A methionine on one of the target's helices, with two alanines just before it and two arginines just after, gave the binding site a nonpolar patch bordered by positive charge. The target was a winged helix-turn-helix domain-containing protein from Betaproteobacteria, possibly a single domain of it, and the binder was an 84-residue helical minibinder. All structures and binding outcomes described here were computed by a predictive model, not measured.

Target sequence: MTAQNQFDPSDTTKGRQRATLYTDLRKGTVSTIHAREVLGIMSPAARIMELRRQGHKIVTRAARVVDAAGVSHRSAIYELIVGAA

Starting binder sequence: SYEDDLEIDFFEGMMAALLEKAGVLLSPKTVRRIAKNMLKELKKNVPGWFSPKIDKKIEKEINEEVERVKERVEKEGLPDEDDQ

Modelled complex:
């Protein structure tokens, strides 16, 4: 093997992040702020991209979301469409 | 800034979804870089007044950028080949 990406130390972490994110998506919409502040997922867009490639139907929308400090931001929200599951 | 990063994450997520629908698969790093550039240009042309209705305009701008990226990929191949 000539590329180091096959032994990326974050591969297991990404798998756990995807599983965590998927679990919360089944409960309702998940915002980027929620993913970062509650789930510890700093790059939720990347994990969503990977979940989509695994066949999950996930819609990206914008909404105003309040962070832990009480400040309102425009943030992505992700919604899982559970058509086949 | 923190707000900029949230907006970049949104643009990255929207662009990735639309690129995949168009048959263009790029790394998350490449999509994020494109999203950052698009947001920078958008802020120059739409100075700070984002309303609830702006979401449709943003989707239109993202779709237009996706078409430009698709044409670039088709002409030049994958624009970011970090692994190669």

In the starting design, binder A16, P28 and V31 lay against that methionine, target M49. The binder's first helix made most of the remaining contacts, running from target H73 and R36 to R53. Each round changed the incumbent, the best design up to that point, and was compared with it. All substitutions were in the binder.

Round 1 tested D9N, which was far inferior by the score. Binder D9 had hydrogen-bonded to target T32, Y78 and the backbone of A45, touched P44 and formed a salt bridge with R36. With asparagine, the model could not place the binder reliably. Because the amide is nearly the same size, the loss suggested that this site needed the carboxylate's charge or its two accepting oxygens.

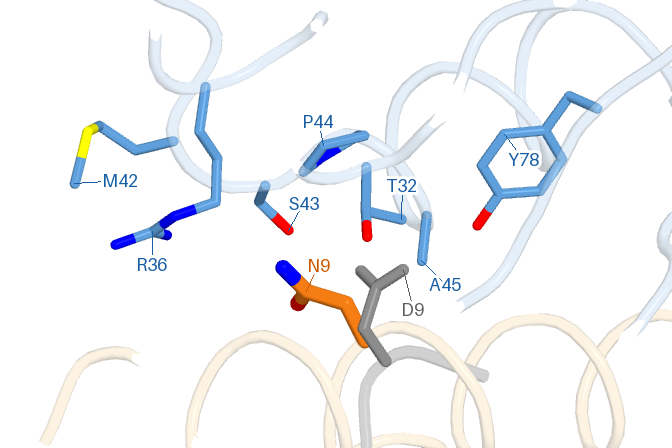
D9N near target T32, R36, P44, A45 and Y78, with the old side chain in gray, the new one in orange and target residues in blue. The close-ups each come from a single predicted structure, whose polar contacts are dashed; the description keeps to bonds found in a majority of the models.

In round 2, E12Q was expected to enhance affinity and was carried forward. Binder E12 had rested on target A45 and M49, whereas the glutamine touched only A45. No contact was added, but a neutral amide may have been less costly than a charge to shield from water on this nonpolar patch.

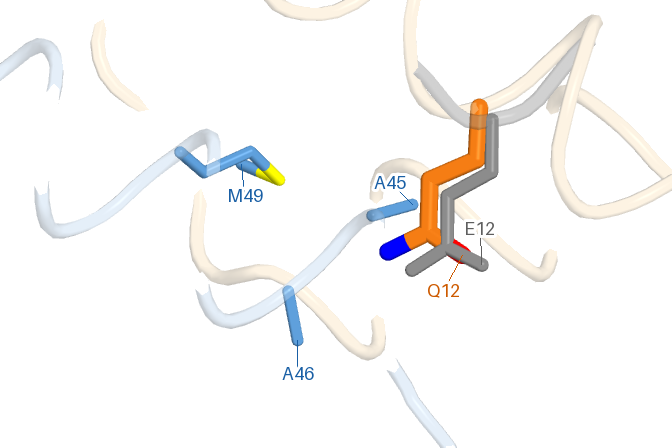
E12Q beside target A45, A46 and M49.

Round 3 introduced D55W, which left the score about level and was not adopted. Binder D55, in the third helix, had formed a salt bridge with target R74 at the start but had no stable contact in the incumbent. Tryptophan found none either, so its large ring apparently had nothing to engage.

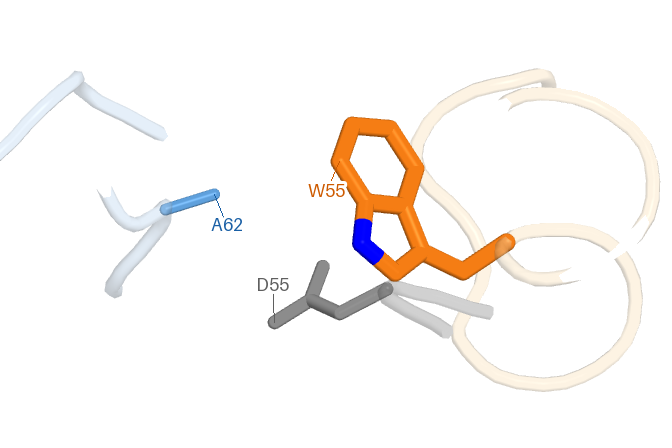
D55W, drawn with target A62.

D9Y, in round 4, made the binder much less likely to bind, by the model. The aspartate had been hydrogen-bonded to target T32, Y78 and the A45 backbone, and the variant had no dependable placement. Tyrosine removed the charge as asparagine had, and its ring was probably also too bulky.

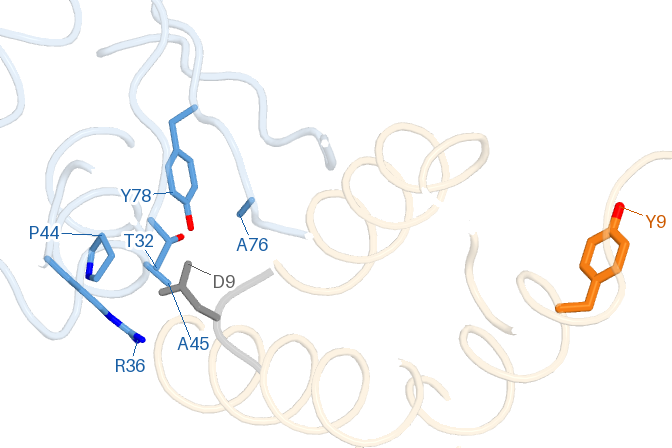
D9Y overlaid on the earlier design's pose, near target T32, R36, P44, A45 and Y78.

Round 5 made the substitution D5E, which was superior by the score and joined Q12 in the incumbent. The salt bridge from binder D5 to target R36 gave way to simple packing against that arginine, while binder Y2 gained a hydrogen bond to target E37. The longer side chain may have let this end of the helix settle better, and glutamate generally favors helices more than aspartate does.

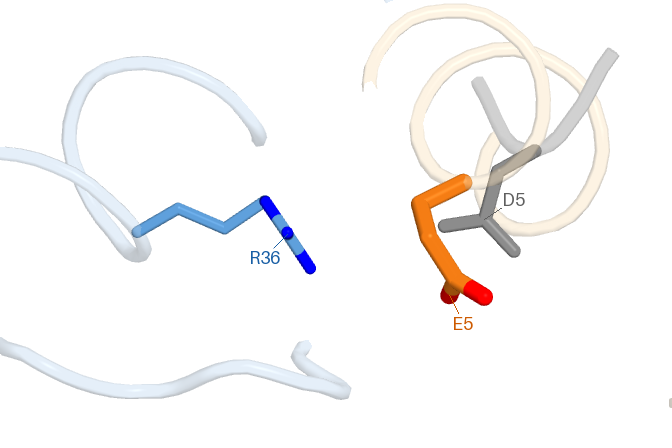
D5E next to target R36.

A17E was expected to help in round 6, and it was kept. Binder A17 had only grazed target R52 and T60. Glutamate lay against R52, V59 and T60, formed a salt bridge with R52 and hydrogen-bonded to both the side chain and backbone of T60. Elsewhere, binder E7 paired with target R74, binder F10 reached target S75, and the backbone of binder F50 bonded to target R64. The gain could have come from the new polar contacts or from this wider adjustment.

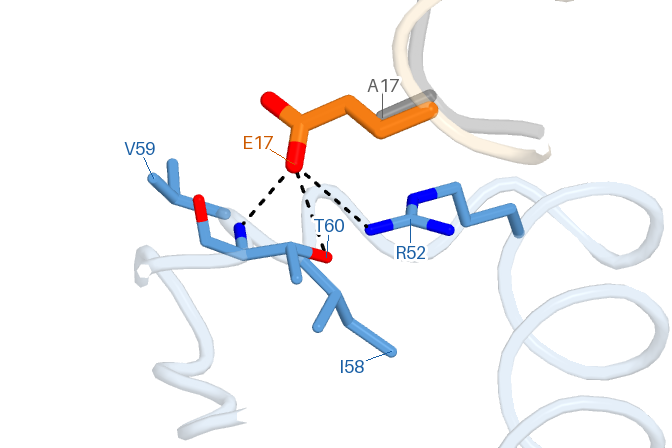
A17E with target R52, I58, V59 and T60.

Round 7 combined M14E and P52E, a pair expected to reduce affinity, and the incumbent stood. Binder M14 had lain on target A62, and binder P52 on target R64. E14 only brushed target T60, and E52 made no lasting contact. Binder F10 also left target R74 and S75, and the E7 salt bridge disappeared. This round could not apportion the loss between the two substitutions.

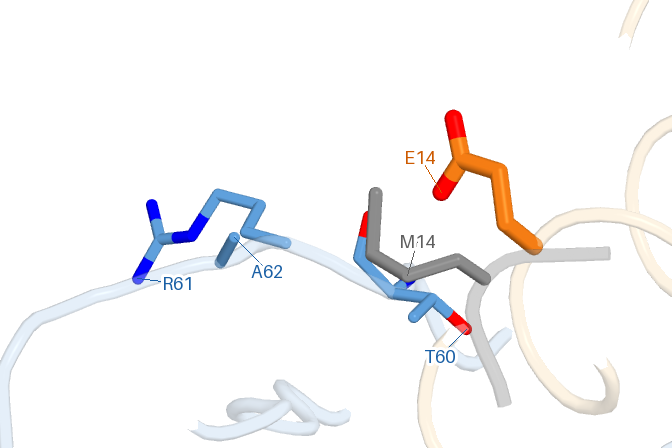
M14E near target T60, R61 and A62.

In round 8, P52Y was inferior by the score and was discarded. Tyrosine did not reproduce the proline's contact with target R64, and binder E7 and the W49 backbone lost their bonds to target R74. Proline restricts the backbone, so it may have held this binder loop in a shape that suited the target's strands.

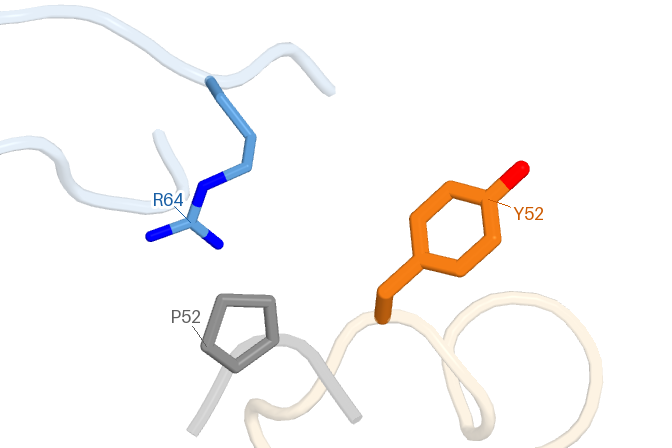
P52Y beside target R64.

E7D, tested in round 9, was expected neither to help nor to hurt appreciably, and E7 was retained. The shorter aspartate gave up the salt bridge to target R74 and made no other persistent contact. That bridge therefore seemed to contribute little, and its loss was unlikely by itself to explain the two preceding results.

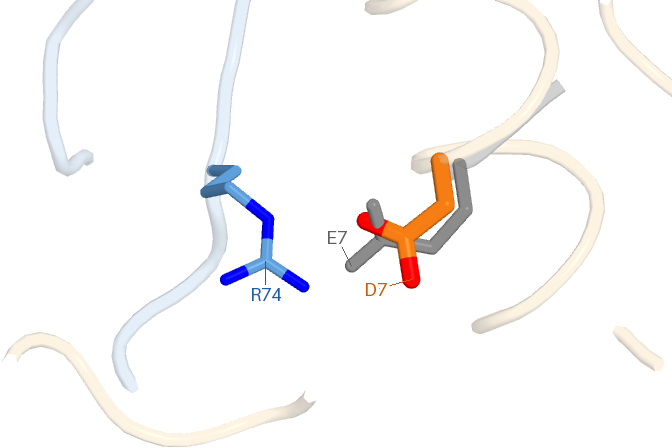
E7D with target R74.

Round 10 tested E59Q, which was less likely to bind, by the model, and was dropped. Binder E59, in the third helix, had been at the margin of target A62, and glutamine made no regular contact. Binder F10 shifted from target R74 and S75 toward R61. The slight original contact did not explain the result, although removing an acid near arginine-rich strands might have weakened longer-range attraction.

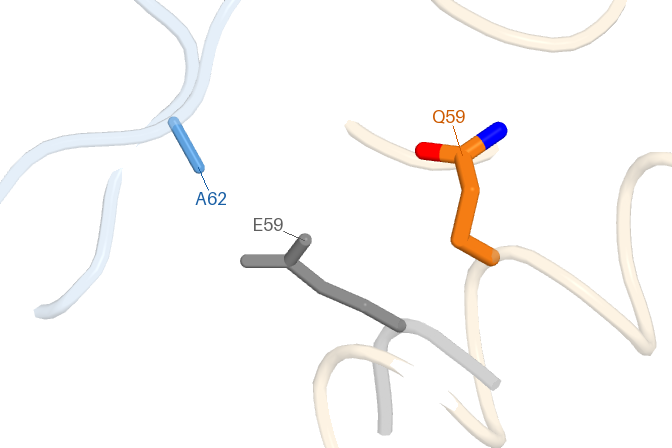
E59Q, drawn with target A62.

L25H was expected to hurt in round 11 and was not kept. Leucine and histidine at this binder loop position both just skimmed target R53, so the local contacts offered no explanation. Farther away, binder F10 again lost target R74 and S75, which hinted at an indirect effect on how the binder sat.

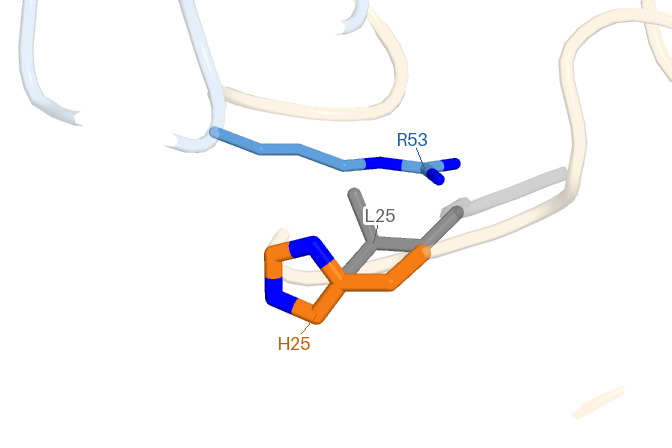
L25H near target R53.

Round 12 applied D9Y to the updated incumbent, and it was far inferior by the score. Binder D9 had hydrogen-bonded to target T32 and the A45 backbone while fitting against P44. With tyrosine the model again settled on no trustworthy arrangement, so the substitutions accumulated since round 4 had not made the aspartate replaceable by this ring.

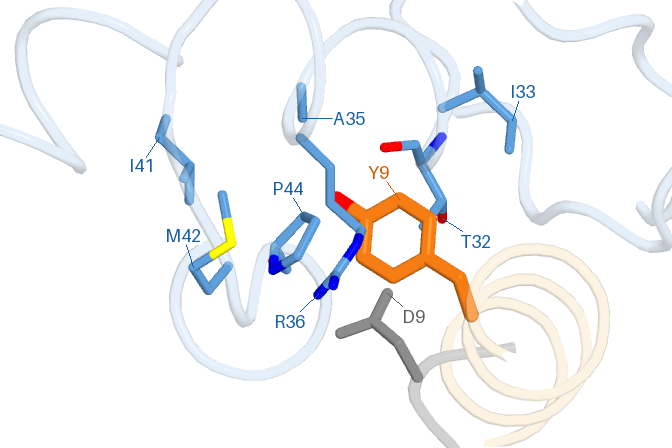
D9Y superimposed on the earlier design's pose, among target T32, I33, A35, R36 and P44.

In round 13, L26I was expected to reduce affinity, and leucine stayed. The hydrogen bond from the binder backbone at this position to target R53 survived, but binder Q12 lost target M49, and binder D55 and I58 stopped resting on target R74. Isoleucine branches closer to the backbone and may have altered the binder's own packing, with effects at a distance.

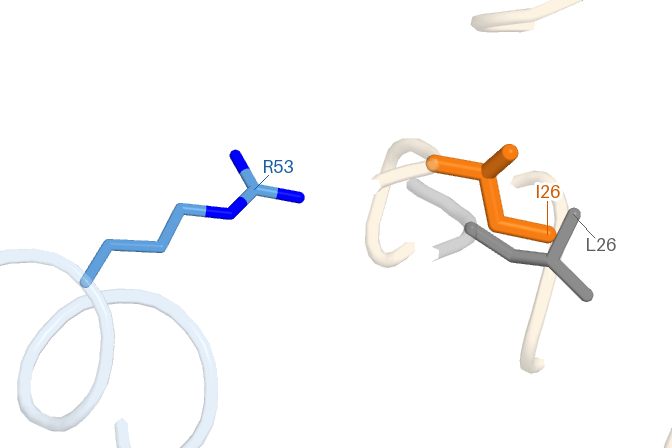
L26I next to target R53.

Round 14 paired E17A with A22N, and the variant was more likely to bind, by the model, becoming the incumbent. Restoring alanine removed the salt bridge to target R52 and the hydrogen bonds to T60, leaving only packing on T60. Binder position 22 had no stable target contact before or after. Binder M14 gained target R61, while binder D9 lost its hydrogen bond to target T32. The contacts did not account for the improvement, and neither substitution could be credited alone. The glutamate that had helped in round 6 was evidently dispensable in this combination.

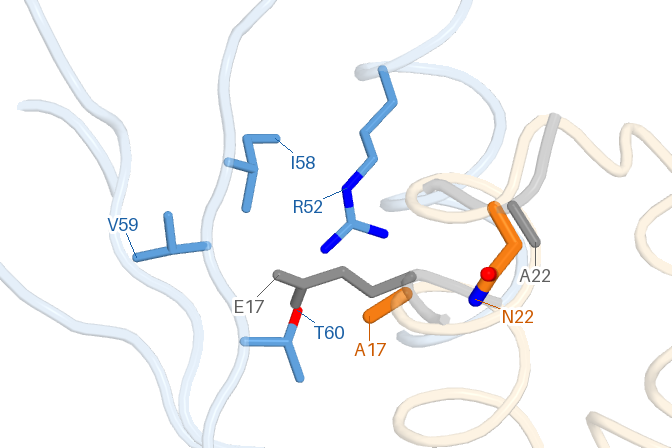
E17A, from the E17A and A22N pair, with target R52, I58, V59 and T60.

M14E alone, in round 15, was expected to reduce affinity sharply and was rejected. Methionine had covered target R61 and A62, whereas glutamate made only glancing contact with T60. Binder L6 also came off target R36, and binder F10 off target R74. Despite the nearby arginine, this stretch of strand seemed to favor a flexible nonpolar side chain over an acid.

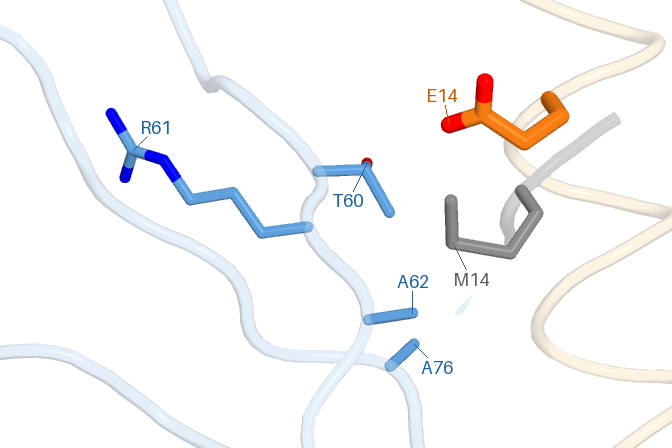
M14E beside target T60, R61, A62 and A76.

Round 16 combined F10I with M14E and was far inferior by the score, leaving the incumbent unchanged. Binder I10 kept the phenylalanine's contacts with target A62, R74 and S75 and added A76, but E14 again lost target R61 and A62. Since M14E had been very costly alone, the effect of F10I remained unclear, beyond its failure to rescue the design.

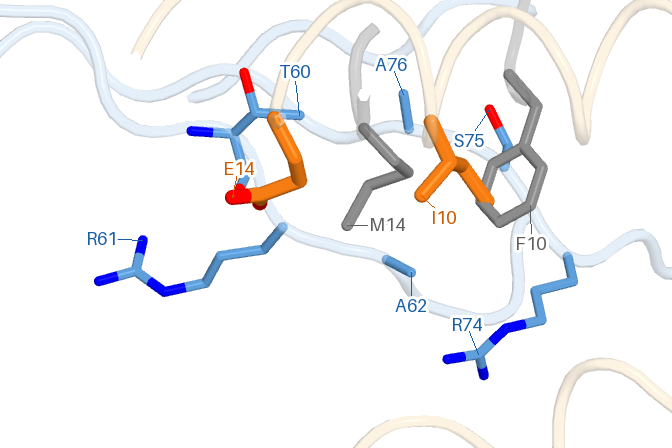
F10I and M14E with target T60, R61, A62, R74, S75 and A76.

In round 17, M14E and P52E together were expected to hurt greatly and were set aside. Binder E14 lay on target T60 instead of R61 and A62, and binder E52 lost the proline's contact with target R64. New hydrogen bonds from binder D9 to target T32 and Y78 did not compensate. Given round 15, M14E could have accounted for much of the loss.

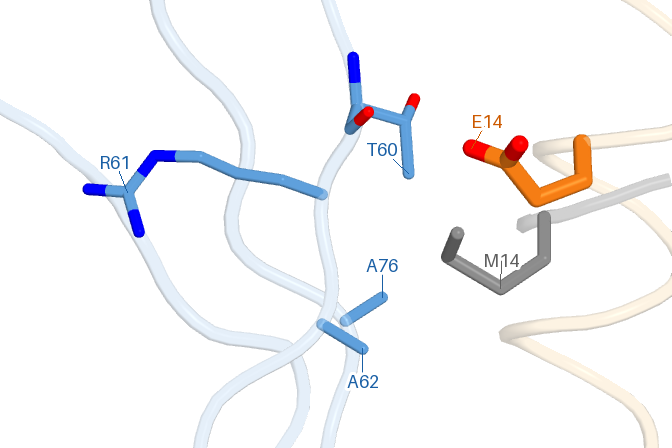
M14E, from the M14E and P52E pair, near target T60, R61, A62 and A76.

Round 18 introduced E20D, which was much less likely to bind, by the model, and was not adopted. Binder E20 had lain against target R52, and with aspartate the complex could not be modelled with confidence. The charge was unchanged, which pointed to the shorter reach of aspartate or its poorer fit in a helix.

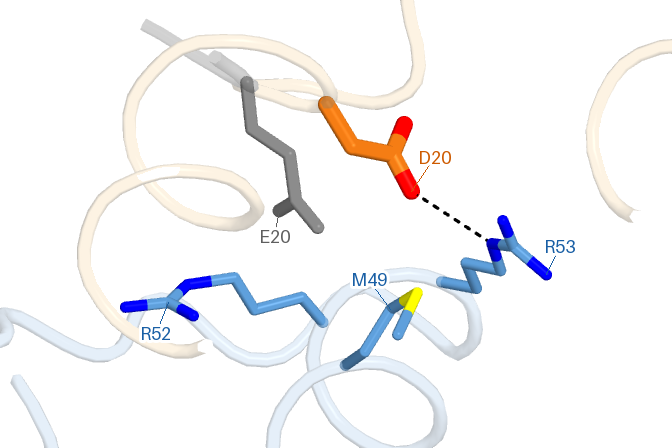
E20D with target M49, R52 and R53.

The best design overall came from round 14 and carried D5E, E12Q and A22N, with position 17 back at alanine. It was far superior to the start by the score, and its interface was predicted with confidence.

Final binder sequence: SYEDELEIDFFQGMMAALLEKNGVLLSPKTVRRIAKNMLKELKKNVPGWFSPKIDKKIEKEINEEVERVKERVEKEGLPDEDDQ

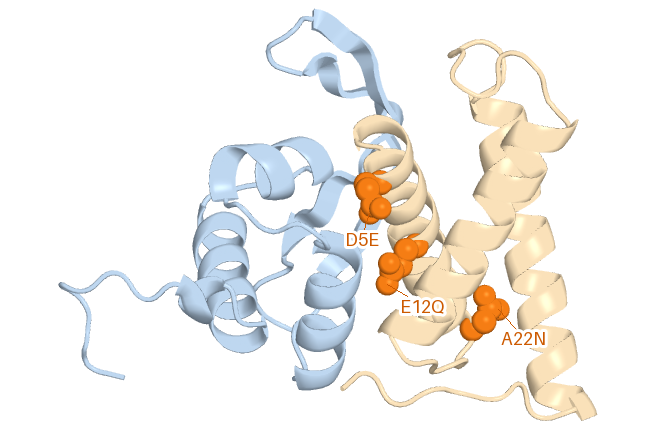
The whole final complex, with the target in pale blue, the binder in pale orange and side chains that differ from the start as orange spheres.

The predictions favored a binder whose first helix carried the interface, with three positions especially sensitive. These were an aspartate at binder position 9 against target T32, P44 and the A45 backbone, a nonpolar methionine at 14 over target R61 and A62, and a full-length glutamate at 20 along target R52. They also preferred neutral glutamine at 12 beside target A45 and glutamate at 5. Binder A16, P28 and V31 covered target M49, and binder L6 lay on target I33, R36 and H73, although these four were never varied. Around the edges, the model favored keeping binder P52 against target R64, along with L25, L26 and E59, while positions 7 and 55 tolerated the substitutions tried. The changes to avoid were neutralizing or enlarging D9, placing an acid at 14 and shortening E20. Although the site was rich in arginine, the predictions favored acids at particular positions and did not consistently reward additional salt bridges.